The target is the outer membrane protein OmpK from Gammaproteobacteria.

Target sequence: QKVGLGSDINVPWFGKVGLNLYGTYDSNKKDWNGFQISTNWFKPFYFFENGSFISYQGYIDYQFGMEDEYSQASNGGAMFNGIYWHSDRFAVGYGLKGYKDIYGIKDTNSFKSTGFGHYLAVTYKF

Starting nanobody, numbered sequentially along its chain: QLQLVESGGGLVQPGGSLRLSCEASGFDYFLWKSGWYRQAPGKQRELVAFIRYKGTPNYADSVKGRFTISRDNAKNTVYLQMNSLRPEDTAIYYCATRVVDTRRPFRIEDYWGKGTPVTVSS

Computed backbone of the complex, before any changes:
């Protein structure tokens, strides 16, 4: 079970920046299995006359305190940086994501927990 | 969840003025487009005015020159100044906001207030 606290602020000259703290609670062991600090941001930086706009957005996650049988590392993390075009009902974006020892897991033959990727993202409002 | 709270409605004589406010409370949202709709008894809800985070306001023809929409982005509040009110302006006025949800995955969402009644009558 994941439990979290969060906050955000509007930063003058930039945009919205969020800070979140999460913990994973293992109900069977009645103990915590990992924590995550997350920072995210959303900066609209160009506005078209038709009302659409372009934003810079992303996040940084830092994870620590993982203690289950699959956790060979005590910490890990990920970061993402993307550029999105927003319209009334959809957004389209491209970004880069890096991660290392995600969820405290080292690379194995069956699971790569460290890597780098290119992401094309589409969000649609029905 | 984002919550929208309207205020400023009431009873006013023709020719009078009212100022509606809509305050958004919540976090993890970017308030992109905000506006006012109204619905009179027995009629369809209609757009009155809207304003984007950046840009010029937009108005229905029936209220141009009499109503002014504005926003205060620091307070997450949108205002509708209604001047030269007429009996046909009588309606329940609803605040509506289109947002980008800044949690992952990012989503585009619409939120509506509960409405604030405006009655223009002598």
């Amino acid at each position: 079970q994941k439990v979290g606290l969060g906050s955000d602020i509007n930063v003058p000259w930039f945009g919205k920046v969020g800070l979140n703290l999460y913990g994973t609670y293992d109900s069977n062991k009645k103990d915590w299995n990992g924590f995550q600090i997350s920072t995210n941001w959303f900066k609209p930086f160009y506005f078209f006359e038709n009302g659409s706009f372009i934003s810079y957005q992303g996040y940084i996650d830092y994870q620590f305190g993982m203690e289950d049988e699959y956790s060979q590392a005590s910490n890990g993390g990920a970061m993402f940086n993307g550029i999105y075009w927003h319209s009334d009902r959809f957004a389209v974006g491209y970004g880069l994501k890096g991660y290392k020892d995600i969820y405290g897991i080292k690379d194995t033959n069956s699971f790569k927990s460290t890597g780098f990727g290119h992401y094309l993202a589409v969000t649609y409002k029905f | 969840q984002l919550q929208l709270v309207e205020s400023g409605g009431g009873l006013v004589q023709p020719g009078g003025s009212l100022r509606l406010s809509c305050e958004a409370s919540g976090f993890d949202y970017f308030l992109w487009k905000s506006g006012w709709y109204r619905q009179a008894p027995g009629k369809q809800r209609e757009l009155v005015a809207f304003i984007r985070y950046k840009g010029t306001p937009n108005y229905a023809d029936s209220v141009k020159g009499r109503f002014t929409i504005s926003r205060d982005n620091a307070k997450n509040t949108v205002y509708l100044q209604m001047n030269s009110l007429r009996p046909e302006d009588t309606a329940i006025y609803y605040c509506a906001t289109r947002v980008v949800d800044t949690r992952r995955p990012f989503r585009i969402e619409d939120y509506w207030g509960k409405g604030t009644p405006v009655t223009v009558s002598s």

All structures and binding effects described here are computed, not measured.

What happens when the binder takes R98F and F106A in CDR3, where R98 hydrogen-bonds to the backbone of target D88 and F106 rests on target Q57? The pair is predicted to be neutral, so the starting nanobody remains the working design. F98 finds no lasting partner, A106 lies against target Y84, and binder D110 gains a salt bridge to target K125. Gains and losses may cancel.

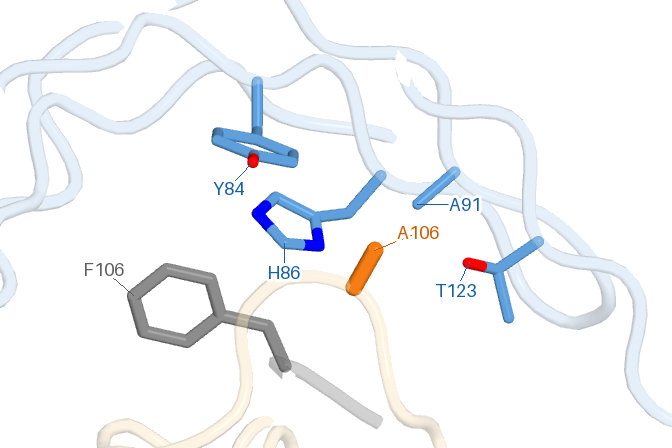
F106A near target Y84, H86, A91 and T123, with the old side chain in gray (overlaid on the new pose), the new one in orange and target residues in blue. Each close-up shows one of several predicted models, with close polar atoms joined by dashes; the text follows the consensus of the predictions, so the two can differ.

Binder K33 in CDR1 forms a salt bridge with target D88, and R52 in CDR2 touches target G51. How do K33F and R52G fare? The variant ranks about the same and is set aside. Its placement on the target is uncertain, so contacts cannot explain the result.

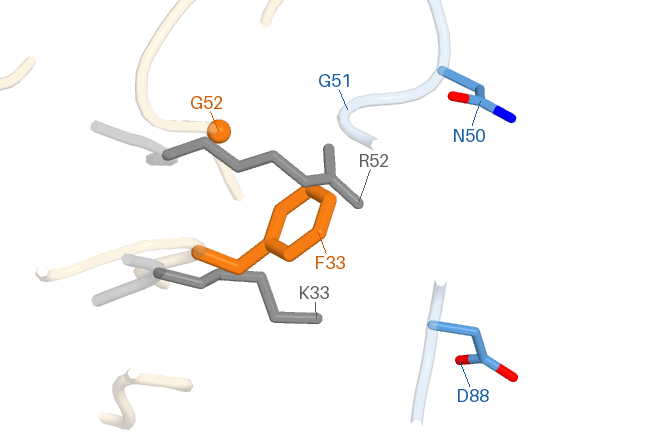
R52G and K33F with target N50, G51 and D88.

What about K54M and D110Y, given that binder K54 lies against target F47 and D110 only grazes target K125? These swaps are predicted to be deleterious and are dropped. No reliable binding arrangement emerges, and either swap could be responsible.

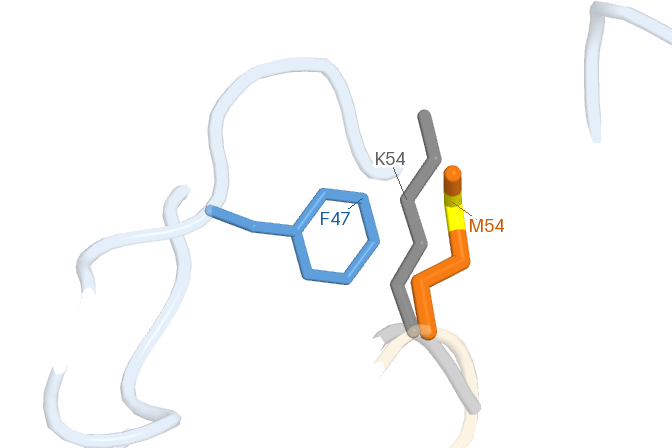
K54M beside target F47.

Binder F30 nestles among target F42, P44 and F53. What follows from F30M together with R98F, at the contact with target D88? The design ranks worse, and neither swap is kept. The modelled complex is too uncertain to read. Methionine may fit this aromatic patch less well than a ring does, but F30M is not tested alone.

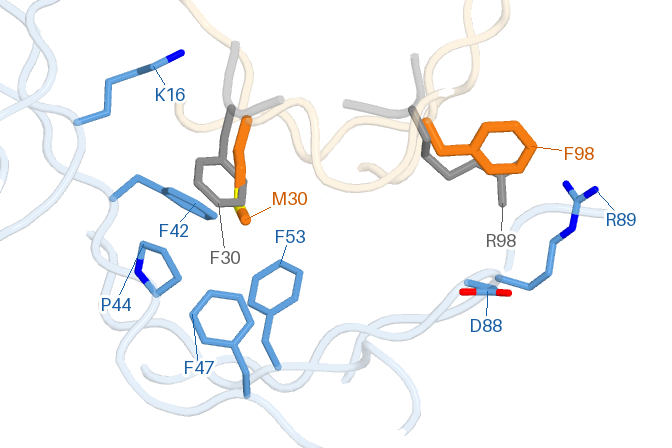
F30M and R98F with target F42, P44, F53, D88 and R89.

In CDR1, binder D28 makes a backbone hydrogen bond with target D8, placing two acids close together. What does D28G do? It ranks better and becomes the working design. G28 keeps the hydrogen bond, and binder F27 now reaches target S7. The likely benefit is relief of charge repulsion, at no cost to a bond that needs no binder side chain.

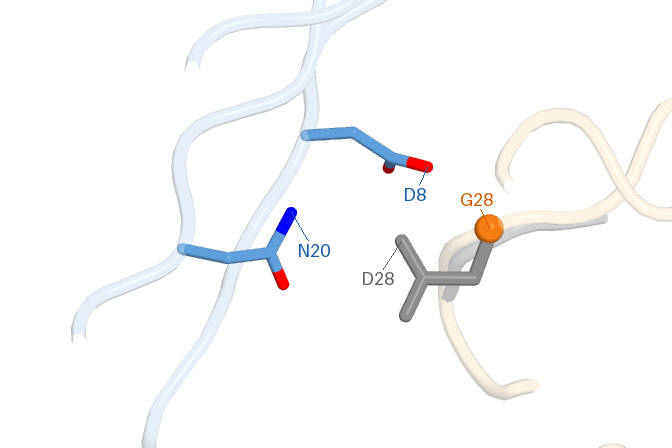
D28G with target D8 and N20.

Binder W32 sits against target G51, F53, S87 and D88, while R52 touches G51 and now forms a salt bridge with D88. How do W32F and R52Y compare? Together they are predicted to be beneficial, and both carry forward. F32 covers the same target residues with a smaller ring, while Y52 lies against G51 and D88 and hydrogen-bonds to the latter. The two rings may fit this surface more comfortably, though the credit cannot be divided.

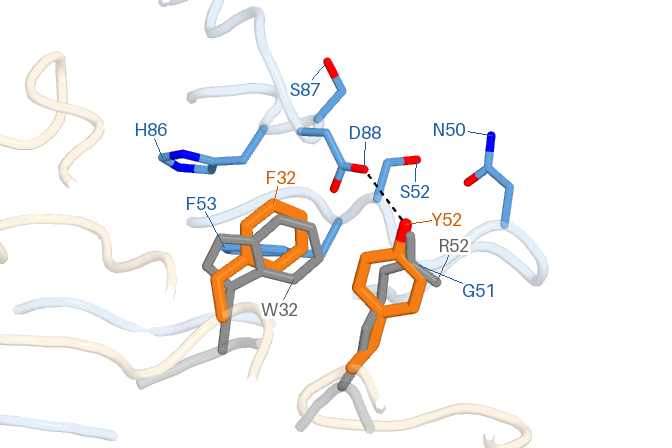
W32F and R52Y among target G51, F53, S87 and D88.

Binder Y29 only brushes target D8 and K16. What if Y29G is combined with Y52T, which replaces the ring against target G51 and D88? This round ranks far worse, so both tyrosines stay. The variant has no dependable pose. Threonine may be too short to fill the site, or glycine may loosen CDR1.

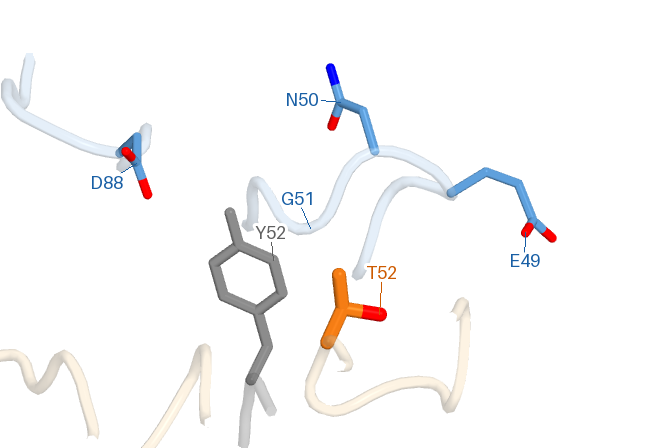
Y52T near target N50, G51 and D88.

Binder F27 rests on target G6 and S7, G28 bonds to target D8, and R103 skims target N20 and N40. Where do F27R, G28D and R103Y leave the design? Its rank is essentially unchanged, and the swaps are not adopted. R27 forms a salt bridge with target D8, D28 holds no steady contact, and Y103 leans on target N40. The new charge pair might offset the return of the acid.

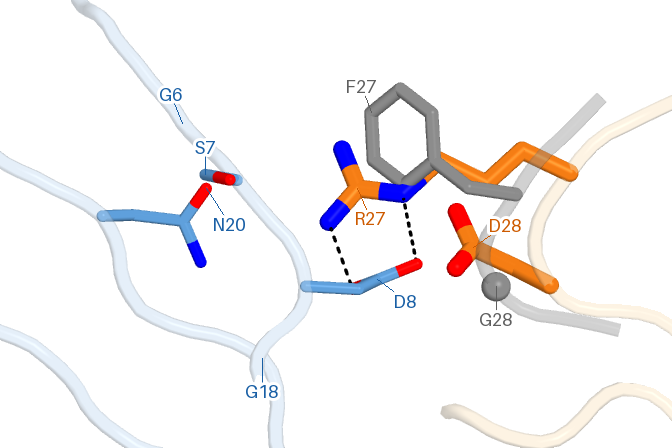
F27R and G28D with target G6, S7 and D8.

What is the effect of K54G alone, removing the binder side chain that lies on target F47? The swap is predicted to be deleterious, and lysine stays. G54 no longer engages the target, and binder I108 loses its contact with target T123. Lysine's long hydrocarbon stem probably provides useful packing against the ring.

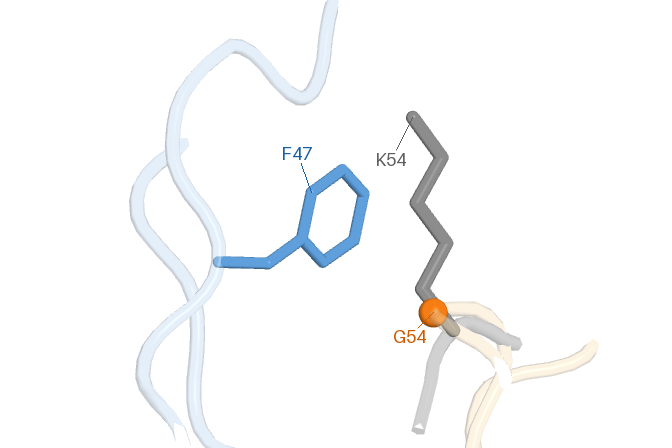
K54G beside target F47.

Binder G28 bonds through its backbone to target D8, and F106 now does likewise to target T123 while resting on Y84. How do G28A and F106G turn out? The pair ranks better and enters the working design. Both backbone bonds survive, and although some neighboring contacts go, binder V100 gains target F53 and binder P105 gains target F80. Glycine may let CDR3 settle differently, but the alanine could also contribute.

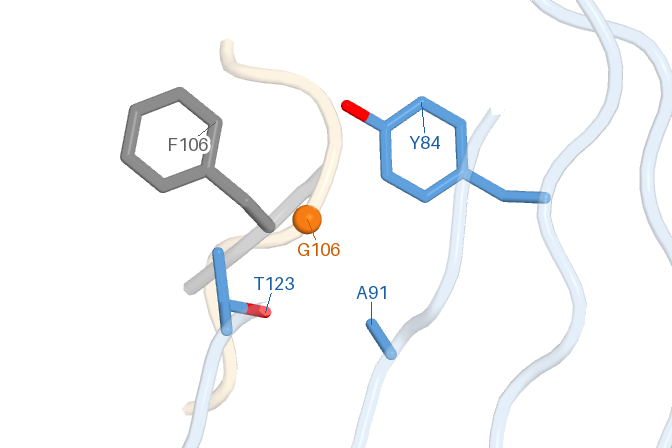
F106G with target Y84, A91 and T123.

Binder S34 has no regular partner on the target, whereas K54 still meets target F47. What comes of S34T with K54E? The result ranks worse and is discarded. T34 stays out of contact and E54 still touches F47, but CDR3 loses packing against target F53, D88 and R89. An acid near target E49 may be unfavorable, though an indirect effect of S34T is also possible.

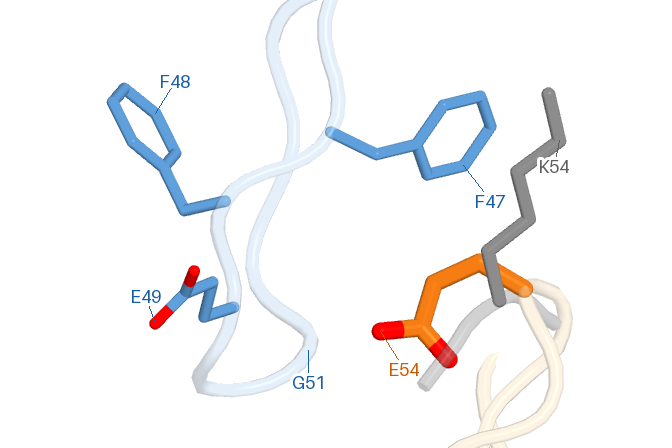
K54E near target F47, F48 and E49.

With binder G106 bonded to target T123 and D110 lying against target K125, what do G106F and D110R bring? They are predicted to be strongly deleterious, and the working design stands. F106 meets target Y84 and A121 but lacks the backbone bond, and R110 makes no lasting contact. The ring may displace the loop, and arginine may be repelled by target K125 and R89.

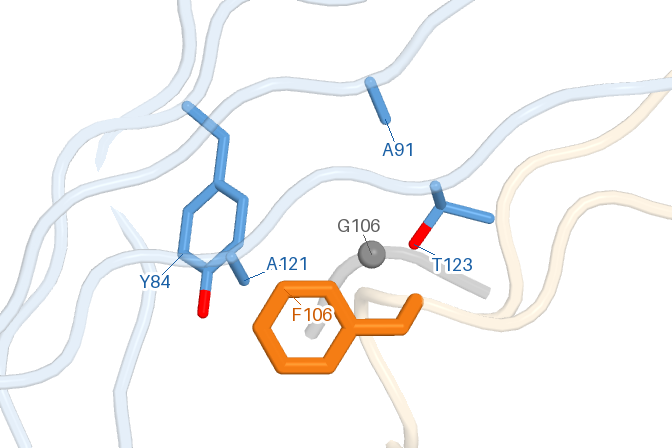
G106F with target Y84, A121 and T123.

Binder R103 now hydrogen-bonds to target N20. How does R103G rank? It ranks worse, so arginine is retained. The bond disappears, as do the contacts of binder V100 with target F53 and binder P105 with target F80. A large side chain here may help position CDR3, which would fit tyrosine's presence in an earlier neutral round.

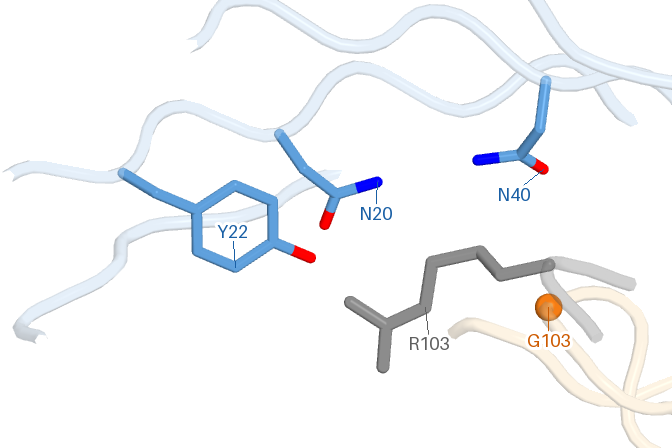
R103G with target N20, Y22 and N40.

Binder A28 bonds to target D8, R98 bonds to the backbone of target D88 near the positive R89, and E109 just reaches target K125. What do A28G, R98E and E109D do together? The combination is predicted to be beneficial, and all three are kept. G28 preserves its backbone bond. E98 forms a salt bridge with target R89 and hydrogen-bonds to its backbone, D109 pairs with target K125, and binder D110 also pairs with R89. Better charge matching plausibly outweighs both E98's closeness to target D88 and the loss of D88 contacts by binder F32 and Y52, although no swap is isolated.

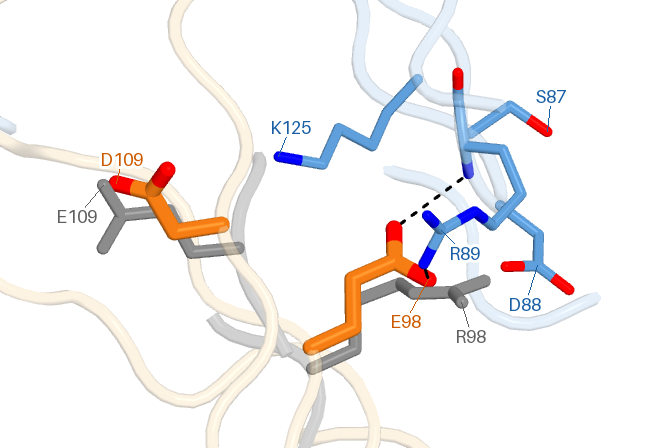
R98E and E109D with target D88, R89 and K125.

Binder Y52 touches target G51, and T102 sits against target K16 and F42. What is the outcome of Y52E with T102Y? The variant ranks far worse and is not kept. E52 loses touch with the target, Y102 lies on target G18, N40 and F42, and the binder shifts, breaking the bond from G28 to target D8. The bulky ring may force this move, or the new acid may be repelled by target D88.

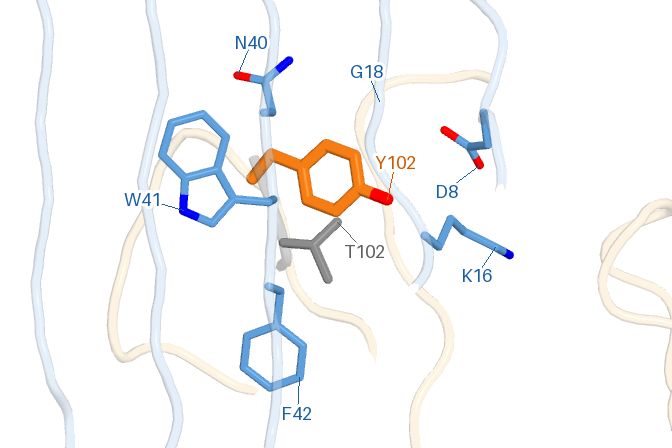
T102Y among target K16, G18, N40 and F42.

The best design overall carries D28G, W32F, R52Y, R98E, F106G and E109D. It ranks far better than the start, and its interface is predicted with confidence.

Its sequence is: QLQLVESGGGLVQPGGSLRLSCEASGFGYFLFKSGWYRQAPGKQRELVAFIYYKGTPNYADSVKGRFTISRDNAKNTVYLQMNSLRPEDTAIYYCATEVVDTRRPGRIDDYWGKGTPVTVSS

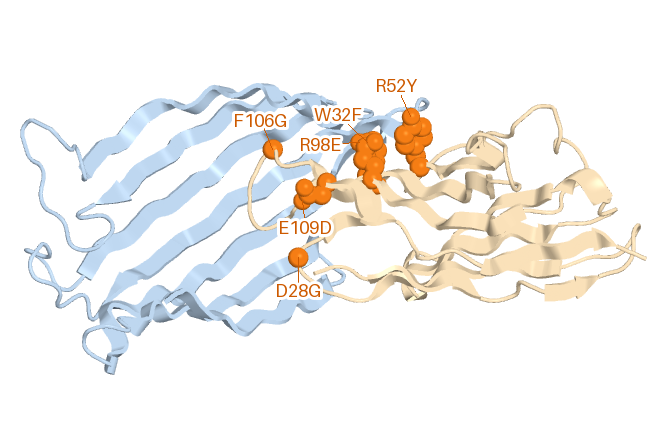
The whole final complex, with the target in pale blue, the binder in pale orange and side chains that differ from the start as orange spheres.

For a binder to OmpK, the predictions favor aromatic rings at positions 30, 32 and 52, covering the target surface around F42, P44, G51 and F53. They favor a small, uncharged residue at 28, which keeps the backbone bond to target D8, and lysine at 54 against target F47. In CDR3 they favor keeping R103, placing glycine at 106 beside target T123, and presenting acids at 98, 109 and 110 to target R89 and K125.

The clearest things to avoid, each tested alone, are glycine at binder position 54 or 103 and an uncompensated acid at 28. Combined swaps also argue against removing the tyrosines at 29 and 52, pairing a ring at 106 with a positive charge at 110, and pairing an acid at 52 with bulk at 102.